Shaping a minibinder for a polymerase nucleotidyl transferase domain-containing protein

Target sequence: MNKRVKKAVDEFVEEVKKFDVDEIILYGSAARGEYVPEKSDVDILVVSREPKKTYEKILDIESDIGLRDNVLLSAVVKSPHNFKQELKWGSPFLRNVVGEGIVLYGKNNTKTAGTSG

Starting minibinder: MSEIKRKYESMPPLQKRIVRKLIIKRIRRNAKSDEERALVDRLERNEDELIQYAVEHPKLFAKFFQ

The predicted pose of the binder on its target:
């Protein structure tokens, strides 16, 4: 992973996990190992029980980090309900996220995989 | 005269691209009508118009230039 991207992603996760979020998932070209510096966005899905409130905070967080680290962060927020329902409905977007995504943070994954990793 | 436009023009190409995406994301978030969504689509294709829009709404966008 590009060092600047990894730094920006780690900072994003540290700030966003402070809110009531269930998962943070990297997807798109960065997750596939096809990231092109200066061209690609860093695509992130945030699953939050308060999607509207979380999105408002994320707009500021992604702006601050993106400008500071010169990385195009592009975050999308969905509720756990909409994530599950849209996946059941066969959303091409969420099928791609599940198929290629890298879980950066997860309440259950963090708890289950915390020490043995 | 316009601090936003001056600062934008001094930015490296990557930073210009980041700022344009951030501005578009904010405008699109607030678009509630078909007319407003069409405006956002137009601004996304027209860099000069997008920056002029930011110049005209400094309370919303000045922070991206400082």
């Amino acid at each position: 992973m590009n060092k600047r991207v990894k730094k920006a992603v780690d900072e994003f996760v540290e700030e966003v996990k402070k809110f009531d979020v269930d998962e943070i998932i990297l997807y798109g070209s960065a997750a596939r190992g096809e990231y092109v510096p200066e061209k690609s966005d860093v695509d992130i899905l945030v699953v939050s029980r308060e999607p509207k409130k979380t999105y408002e905070k994320i707009l500021d967080i992604e702006s601050d980090i993106g400008l500071r680290d010169n990385v195009l962060l592009s975050a999308v927020v969905k509720s756990p309900h909409n994530f599950k329902q849209e996946l059941k409905w066969g959303s091409p977007f969420l099928r791609n996220v599940v198929g290629e995504g890298i879980v950066l943070y997860g309440k259950n994954n963090t708890k289950t995989a915390g020490t043995s990793g | 005269m316009s601090e936003i436009k001056r600062k934008y023009e001094s930015m490296p190409p990557l930073q210009k691209r980041i700022v344009r995406k951030l501005i578009i994301k904010r405008i699109r978030r607030n678009a509630k009508s078909d007319e407003e969504r069409a405006l956002v689509d137009r601004l996304e294709r027209n860099e000069d118009e997008l920056i002029q829009y930011a110049v005209e709404h400094p309370k919303l966008f000045a922070k991206f230039f400082q």

Every structure and every effect on binding described here comes from computation, not from measurement.

1. Might the binder's Arg29 to Phe mutant be expected to bind the target more poorly? No; it should bind better. On the binder's second helix, Arg29 lies against the target's Tyr55, Glu56 and Leu59, forming a salt bridge with Glu56. Phe gives up the bridge but keeps those neighbours and reaches Lys52, suggesting that this helical patch favors a broad nonpolar ring. The mutant becomes the template, the best design so far, on which further swaps are made.

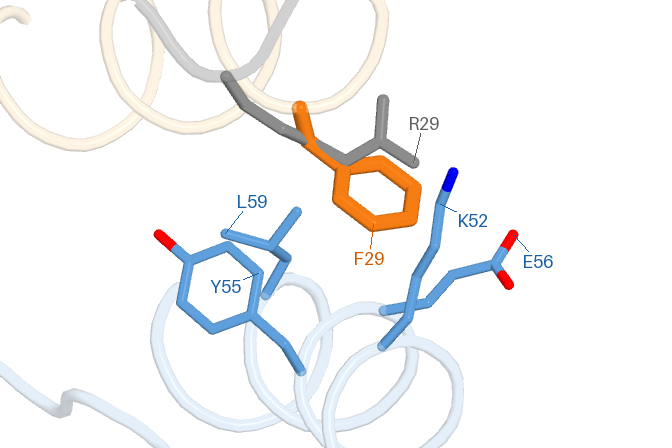
Arg29 to Phe, with the old side chain gray, the new one orange, and the target's Lys52, Tyr55, Glu56 and Leu59 blue. These views use one predicted model apiece and draw its polar contacts as dashes; a bond that most other predictions lack is treated as absent in the text.

2. Will the target be bound less tightly after swapping Arg17 to Glu and Lys21 to Leu? Yes, less tightly, the prediction says. Arg17 hydrogen-bonds to the target's loop backbone at Glu38 and Lys39, whereas Glu only grazes Leu72. Leu21 keeps Lys21's contact with Leu72 but loses its salt bridge to Asp41 and hydrogen bond to Ser74. Removing positive charge near an acidic loop plausibly hurts, though either swap could be responsible.

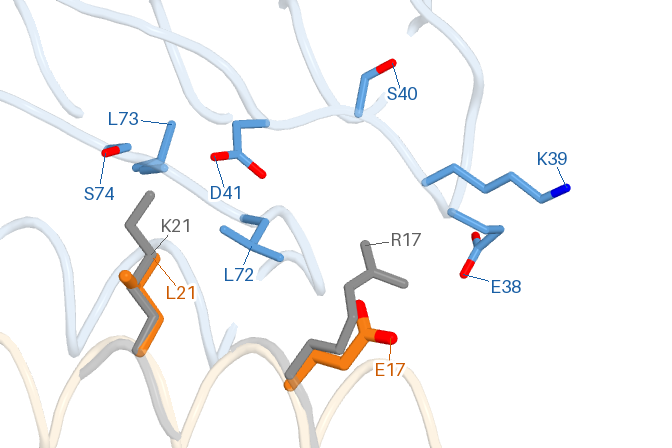
Arg17 to Glu and Lys21 to Leu, beside the target's Glu38, Lys39, Asp41, Leu72 and Ser74.

3. Is predicted binding preserved, improved, or reduced following Lys25 to Arg and Arg26 to Asp? Greatly reduced. Arg25 retains the salt bridge to the target's Glu62 but leaves Tyr55, Leu59 and Ala75 for Leu73 and Ser74. Asp26 loses Arg26's bridge to the target's Asp60 and scarcely meets Leu59. Repulsion between the aspartates is a reasonable suspect, but the swaps are not tested separately.

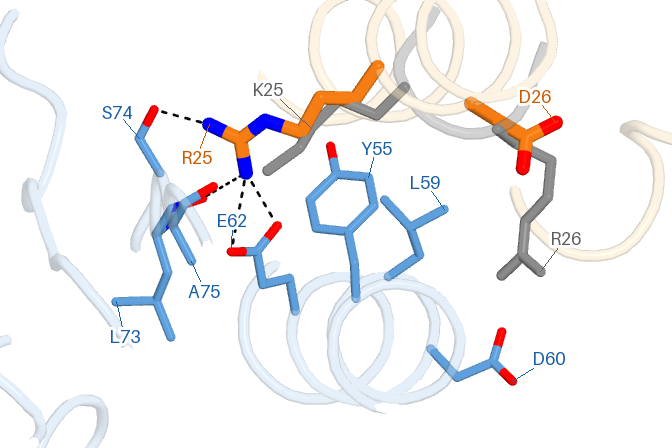
Lys25 to Arg and Arg26 to Asp, near the target's Tyr55, Leu59, Asp60, Glu62 and Ser74.

4. Might a mutant with Ile18 to Ala and Phe64 to His be expected to bind more poorly? Yes, far more poorly. In the template, Ile18 nestles among the target's Leu67, Asn70, Val71 and Leu72, while Phe64, on the binder's fifth helix, covers Ser63 and Leu67. Both swaps remove hydrophobic surface, a possible cause, but the mutant cannot be placed reliably enough to read its contacts.

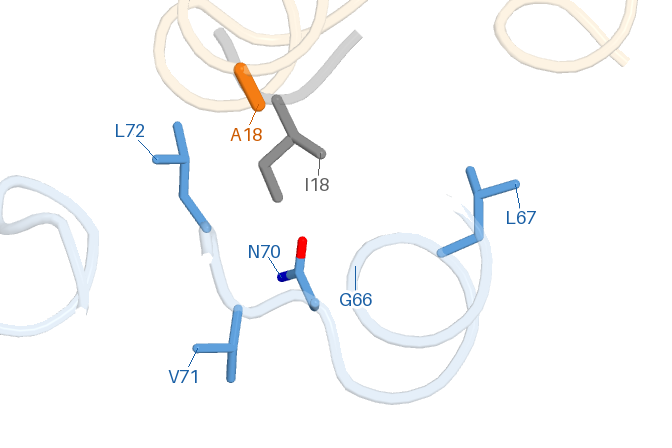
Ile18 to Ala, with the target's Gly66, Leu67, Asn70, Val71 and Leu72.

5. Will the modelled grip be looser after Gln15 to Lys and Phe29 to Glu? Yes, much looser. Lys15 trades a faint contact with the target's Asn70 for one with Leu67. Glu29 keeps only Tyr55 from the patch that Phe covers, and brings negative charge near the target's Glu56. That mismatch may contribute, alongside weakened contacts at the binder's Ile18, Leu22 and Lys25.

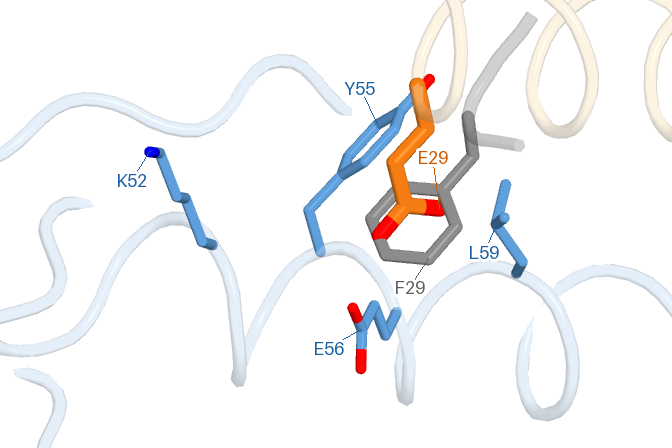
Phe29 to Glu, facing the target's Lys52, Tyr55, Glu56 and Leu59.

6. Do Ile18 to Tyr and Phe29 to Met preserve, improve, or reduce computed binding? They reduce it. Tyr18 reaches the target's Gly66 and hydrogen-bonds to the Leu73 backbone, but lets go of Asn70 and Val71. Met29 holds Tyr55 and Glu56 while losing Lys52 and Leu59. The binder's Leu14, Lys21 and Lys25 also shed contacts, so the new hydrogen bond seems to come with a poorer overall fit.

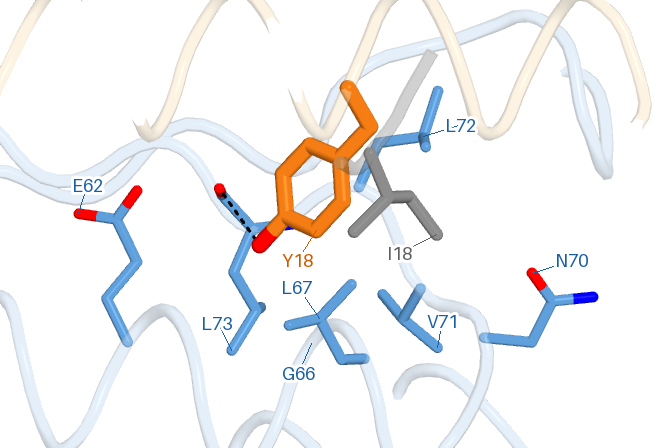
Ile18 to Tyr, among the target's Gly66, Leu67, Asn70, Val71, Leu72 and Leu73.

7. Might the Lys25 to Pro mutant be expected to bind more poorly? No; binding should be similar. Lys25 rests along the target's Tyr55 and Leu59, pairs with Glu62 and hydrogen-bonds to the Ala75 backbone. Pro only brushes Tyr55 and Leu59, and usually strains a helix as well. The binder's Leu22 gains Leu72, but the contacts do not really explain this tolerance. The template keeps Lys25.

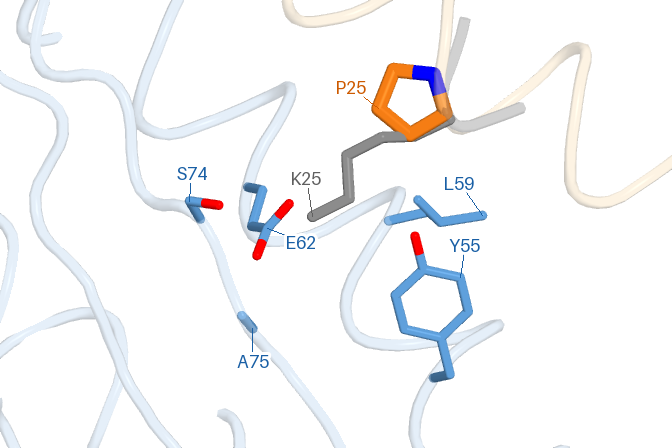
Lys25 to Pro, near the target's Tyr55, Leu59, Glu62 and Ala75.

8. Will the target be held less tightly after Arg17 to Gln? Yes, weaker binding is predicted. Gln still touches the target's Leu72 but loses the contact with Lys39 and the hydrogen bonds to the Glu38 and Lys39 backbone. This lone swap suggests that polarity is not enough: the loop seems to need arginine's reach and its positively charged, hydrogen-donating tip.

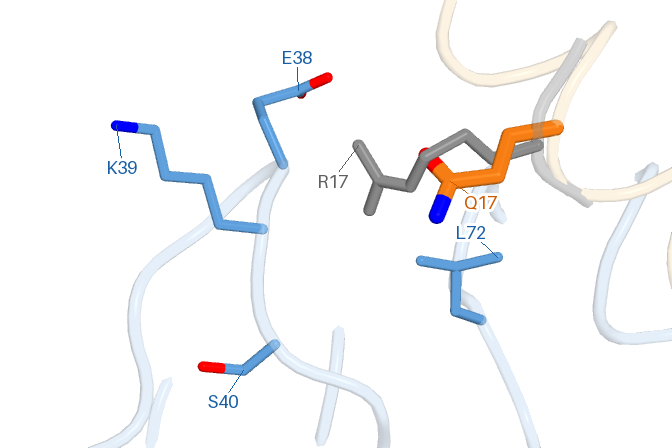
Arg17 to Gln, beside the target's Glu38, Lys39, Ser40 and Leu72.

9. Is binding predicted to be preserved, improved, or reduced following Ile18 to Trp? Reduced. Despite its size, Trp keeps only the target's Leu72, losing Leu67, Asn70 and Val71. The binder's Leu14 and Arg17 also lose contacts, although its Lys63 gains a salt bridge to the target's Asp64. The site probably selects for shape, so extra hydrophobic bulk is no substitute for fit.

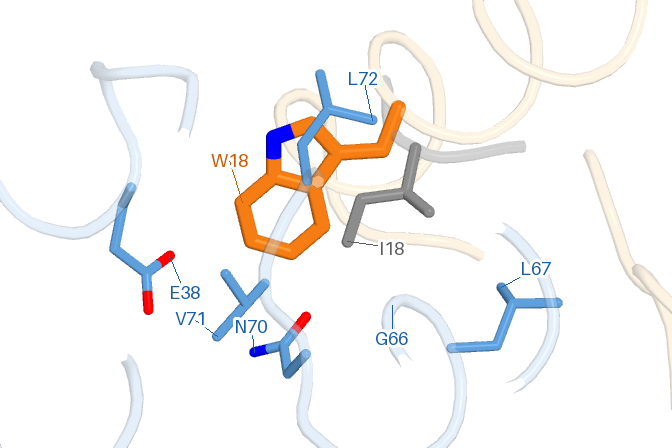
Ile18 to Trp, with the target's Leu67, Asn70, Val71 and Leu72.

10. Might a mutant with Leu14 to Asn and Phe64 to Tyr be expected to bind more poorly? No; it should bind better. Leu14 simply leans on the target's Glu38 and Asn70, whereas Asn stays against Glu38 and hydrogen-bonds to Asn70. Tyr64 covers Ser63 and Leu67 just as Phe does. Matching a polar loop with an amide is an appealing explanation, but neither swap is isolated. Both enter the template.

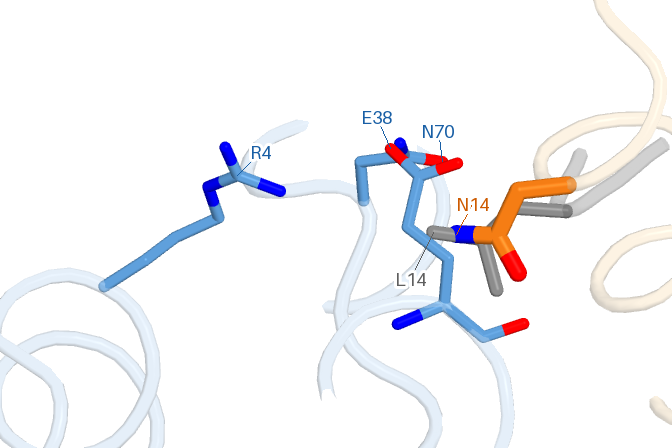
Leu14 to Asn, near the target's Arg4, Glu38 and Asn70.

11. Will this new template bind less tightly after Lys25 to Pro? No, about as tightly, by prediction. The salt bridge to the target's Glu62 again disappears, and contact with Tyr55 and Leu59 fades. The binder's Tyr64 gains a hydrogen bond to Ser63, while its Ile18 loses Val71 and Leu72. Lys25 appears less important than its contacts imply, but with nothing gained overall, it stays.

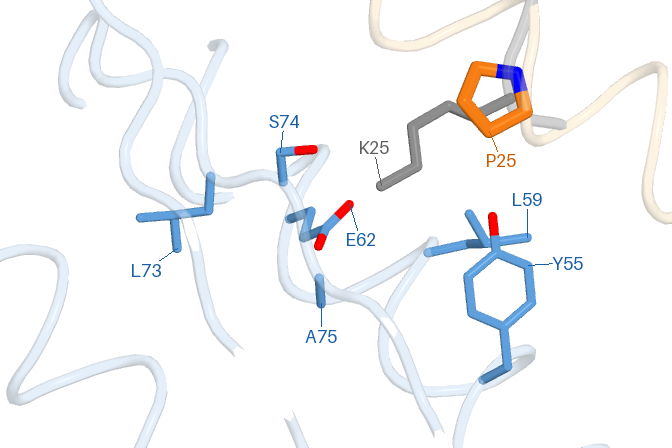
Lys25 to Pro, with the target's Tyr55, Leu59, Glu62, Leu73, Ser74 and Ala75.

12. Is modelled binding preserved, improved, or reduced following Leu22 to Phe and Phe29 to Leu? Roughly preserved. Phe22 keeps the target's Glu62 and Ser63 and exchanges Leu67 and Leu72 for Leu59. Leu29 keeps Tyr55 and Glu56 but gives up Lys52 and Leu59. The ring at 22 may make up for lost cover on Leu59, and the binder's Gln15 gains hydrogen bonds to Leu67 and Asn70. Neither swap is kept.

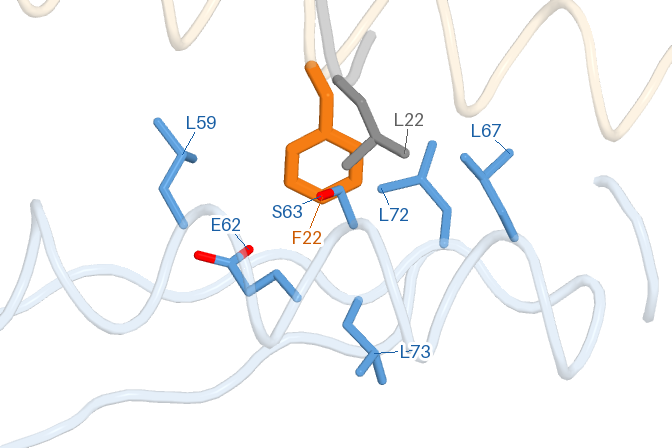
Leu22 to Phe, among the target's Leu59, Glu62, Ser63, Leu67 and Leu72.

13. Might a mutant with Phe29 to His and Tyr64 to Ser be expected to bind more poorly? Yes, poorer binding is expected. His29 retains only the target's Tyr55. Ser64 hydrogen-bonds to the target's Asp64 but uncovers Ser63 and Leu67, and the binder's Leu22 also loses Leu67. Smaller, more polar side chains probably leave these helical surfaces poorly covered, though each swap's share is unknown.

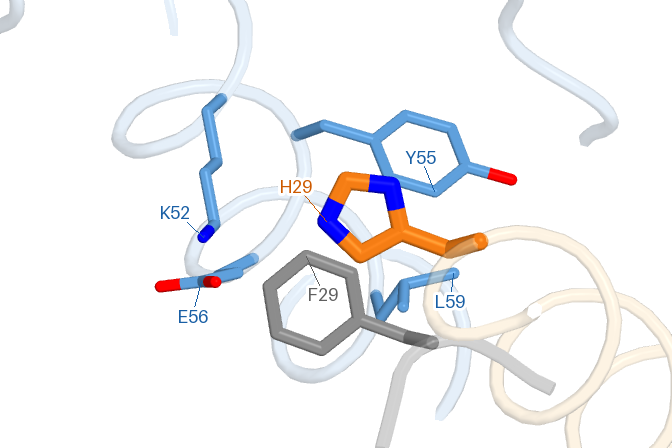
Phe29 to His, facing the target's Lys52, Tyr55, Glu56 and Leu59.

14. Will the target be bound less tightly after Pro12 to Ser? No, about equally tightly in the model. This position lies in a binder loop, and neither side chain makes lasting contact with the target, which probably explains the indifference. The binder's Arg17 gains a hydrogen bond to the Glu38 backbone and its Val19 meets Leu67, without clear benefit. Pro12 remains.

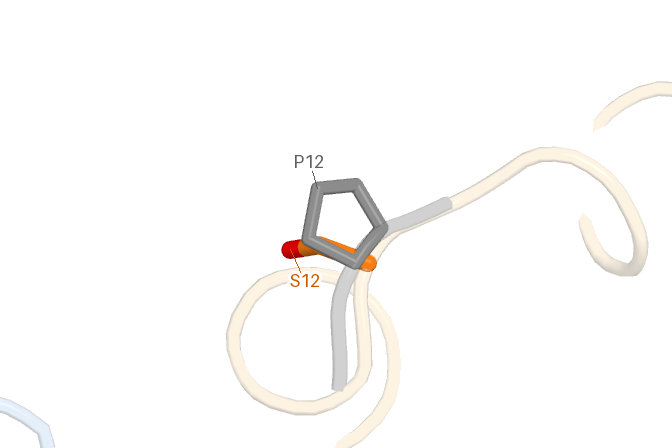
Pro12 to Ser, with no target residue near enough to be drawn.

15. Does Leu22 to Gln preserve, improve, or reduce predicted binding? It improves it. Leu22 touches the target's Glu62, Ser63, Leu67 and Leu72. Gln leaves the leucines, stays against Glu62 and Ser63, and hydrogen-bonds to Glu62. The binder's Gln15 also gains hydrogen bonds to the Leu67 backbone and Asn70. The amide likely helps by giving the target's carboxylate a partner that Leu cannot supply. Gln22 joins the template.

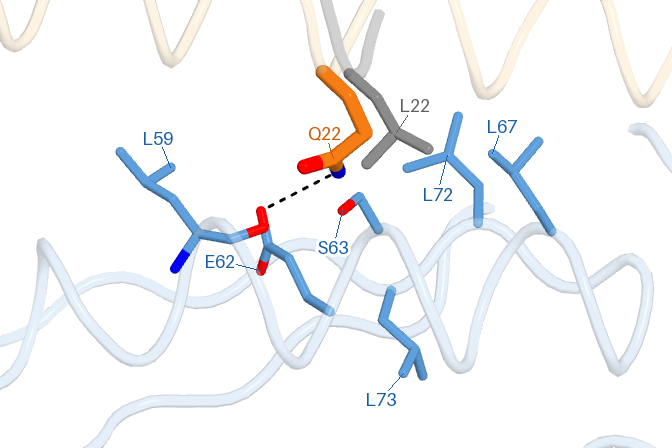
Leu22 to Gln, beside the target's Glu62, Ser63, Leu67 and Leu72.

16. Might a mutant with Asn14 to Tyr and Lys25 to Thr be expected to bind more poorly? Yes, far more poorly. Tyr14 spreads onto the target's Lys39 and Leu72 and bonds to the Ser40 and Leu72 backbone, but Asn14's hydrogen bonds to Asn70 vanish, as do those made by the binder's Gln15. Thr25 keeps only Leu59. Since position 25 tolerates Pro, suspicion leans toward the ring disturbing this network, though that remains an inference.

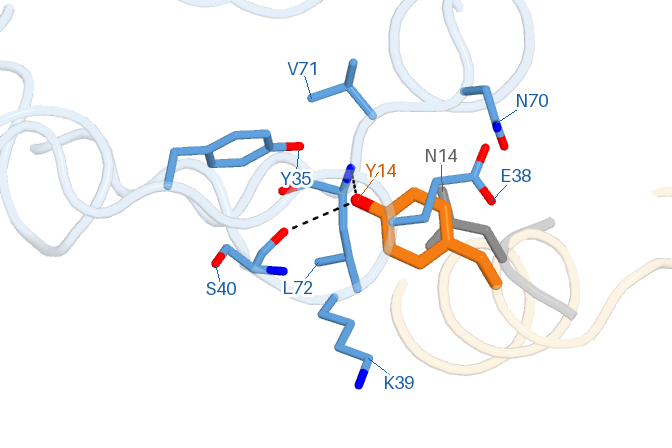
Asn14 to Tyr, with the target's Glu38, Lys39, Ser40, Asn70 and Leu72.

17. Will predicted binding be less tight after Gln15 to Asp? Yes, less tight. Asp still hydrogen-bonds to the target's Asn70 but loses the bond to the Leu67 backbone. A backbone carbonyl needs a hydrogen donor, which the Gln amide offers and the shorter, charged Asp does not, and this probably accounts for the loss.

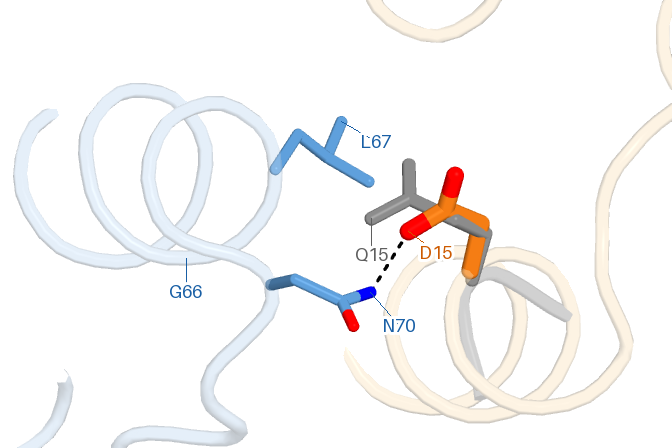
Gln15 to Asp, near the target's Gly66, Leu67 and Asn70.

18. Is computed binding preserved, improved, or reduced following Ile18 to His and Arg26 to Gln? Sharply reduced. One swap puts a polar ring where Ile fits against the target's Gly66, Leu67, Asn70, Val71 and Leu72. The other removes the charge that pairs with Asp60. Either could be costly, and no trustworthy bound arrangement emerges to show what the new side chains do.

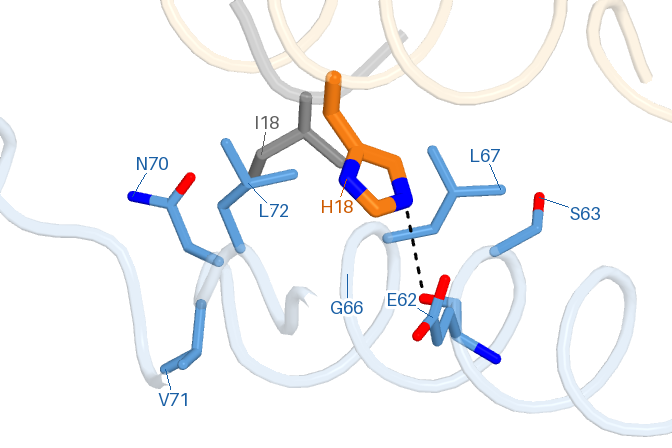
Ile18 to His, among the target's Gly66, Leu67, Asn70, Val71 and Leu72.

19. Might a mutant with Gln15 to Leu and Ile18 to Pro be expected to bind more poorly? Yes, much poorer binding is expected. Leu15 cannot make Gln's hydrogen bonds and only skims the target's Asn70, while Pro18 keeps just a trace of contact with Leu72. The binder's Asn14 also comes away from Glu38 and Asn70. Proline may distort the helix here, but the swaps' effects cannot be separated.

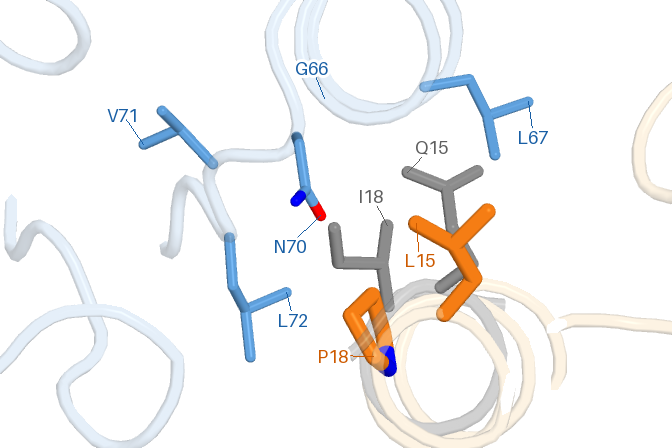
Ile18 to Pro and Gln15 to Leu, with the target's Gly66, Leu67, Asn70, Val71 and Leu72.

The best design is the template from mutant 15, carrying Leu14 to Asn, Leu22 to Gln, Arg29 to Phe and Phe64 to Tyr. It is predicted to bind far better than the starting design, through a confidently modelled interface.

Final minibinder: MSEIKRKYESMPPNQKRIVRKQIIKRIRFNAKSDEERALVDRLERNEDELIQYAVEHPKLFAKYFQ

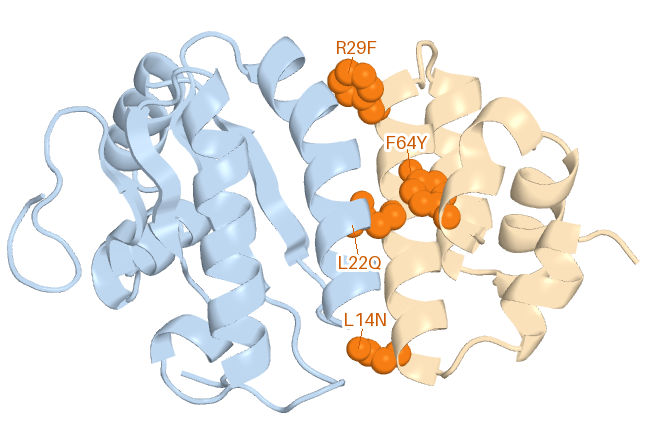
The whole final complex, with the target pale blue, the binder pale orange, and side chains that differ from the start as orange spheres.

The predictions favor a binder whose second helix carries most of the interface, with compact Ile18 fitted against the target from Gly66 to Leu72 and Phe29 covering Lys52, Tyr55, Glu56 and Leu59. Around these they favor hydrogen donors: Asn14 and Gln15 at the target's Asn70 and Leu67 backbone, Gln22 at Glu62, and long, positive Arg17 at the loop from Glu38 to Asp41. An aromatic residue at binder position 64 near the target's Ser63, and Arg26 opposite Asp60, also seem worth keeping, though that evidence comes only from paired swaps. Binder positions 12 and 25 show some tolerance.

The predictions argue against a shorter side chain at binder position 17, Asp at 15, and oversized rings at 18, where every replacement tried belongs to a poorer mutant. More tentatively, they discourage acidic residues at 26 and 29, opposite the target's acidic helix, and a bulky ring at 14.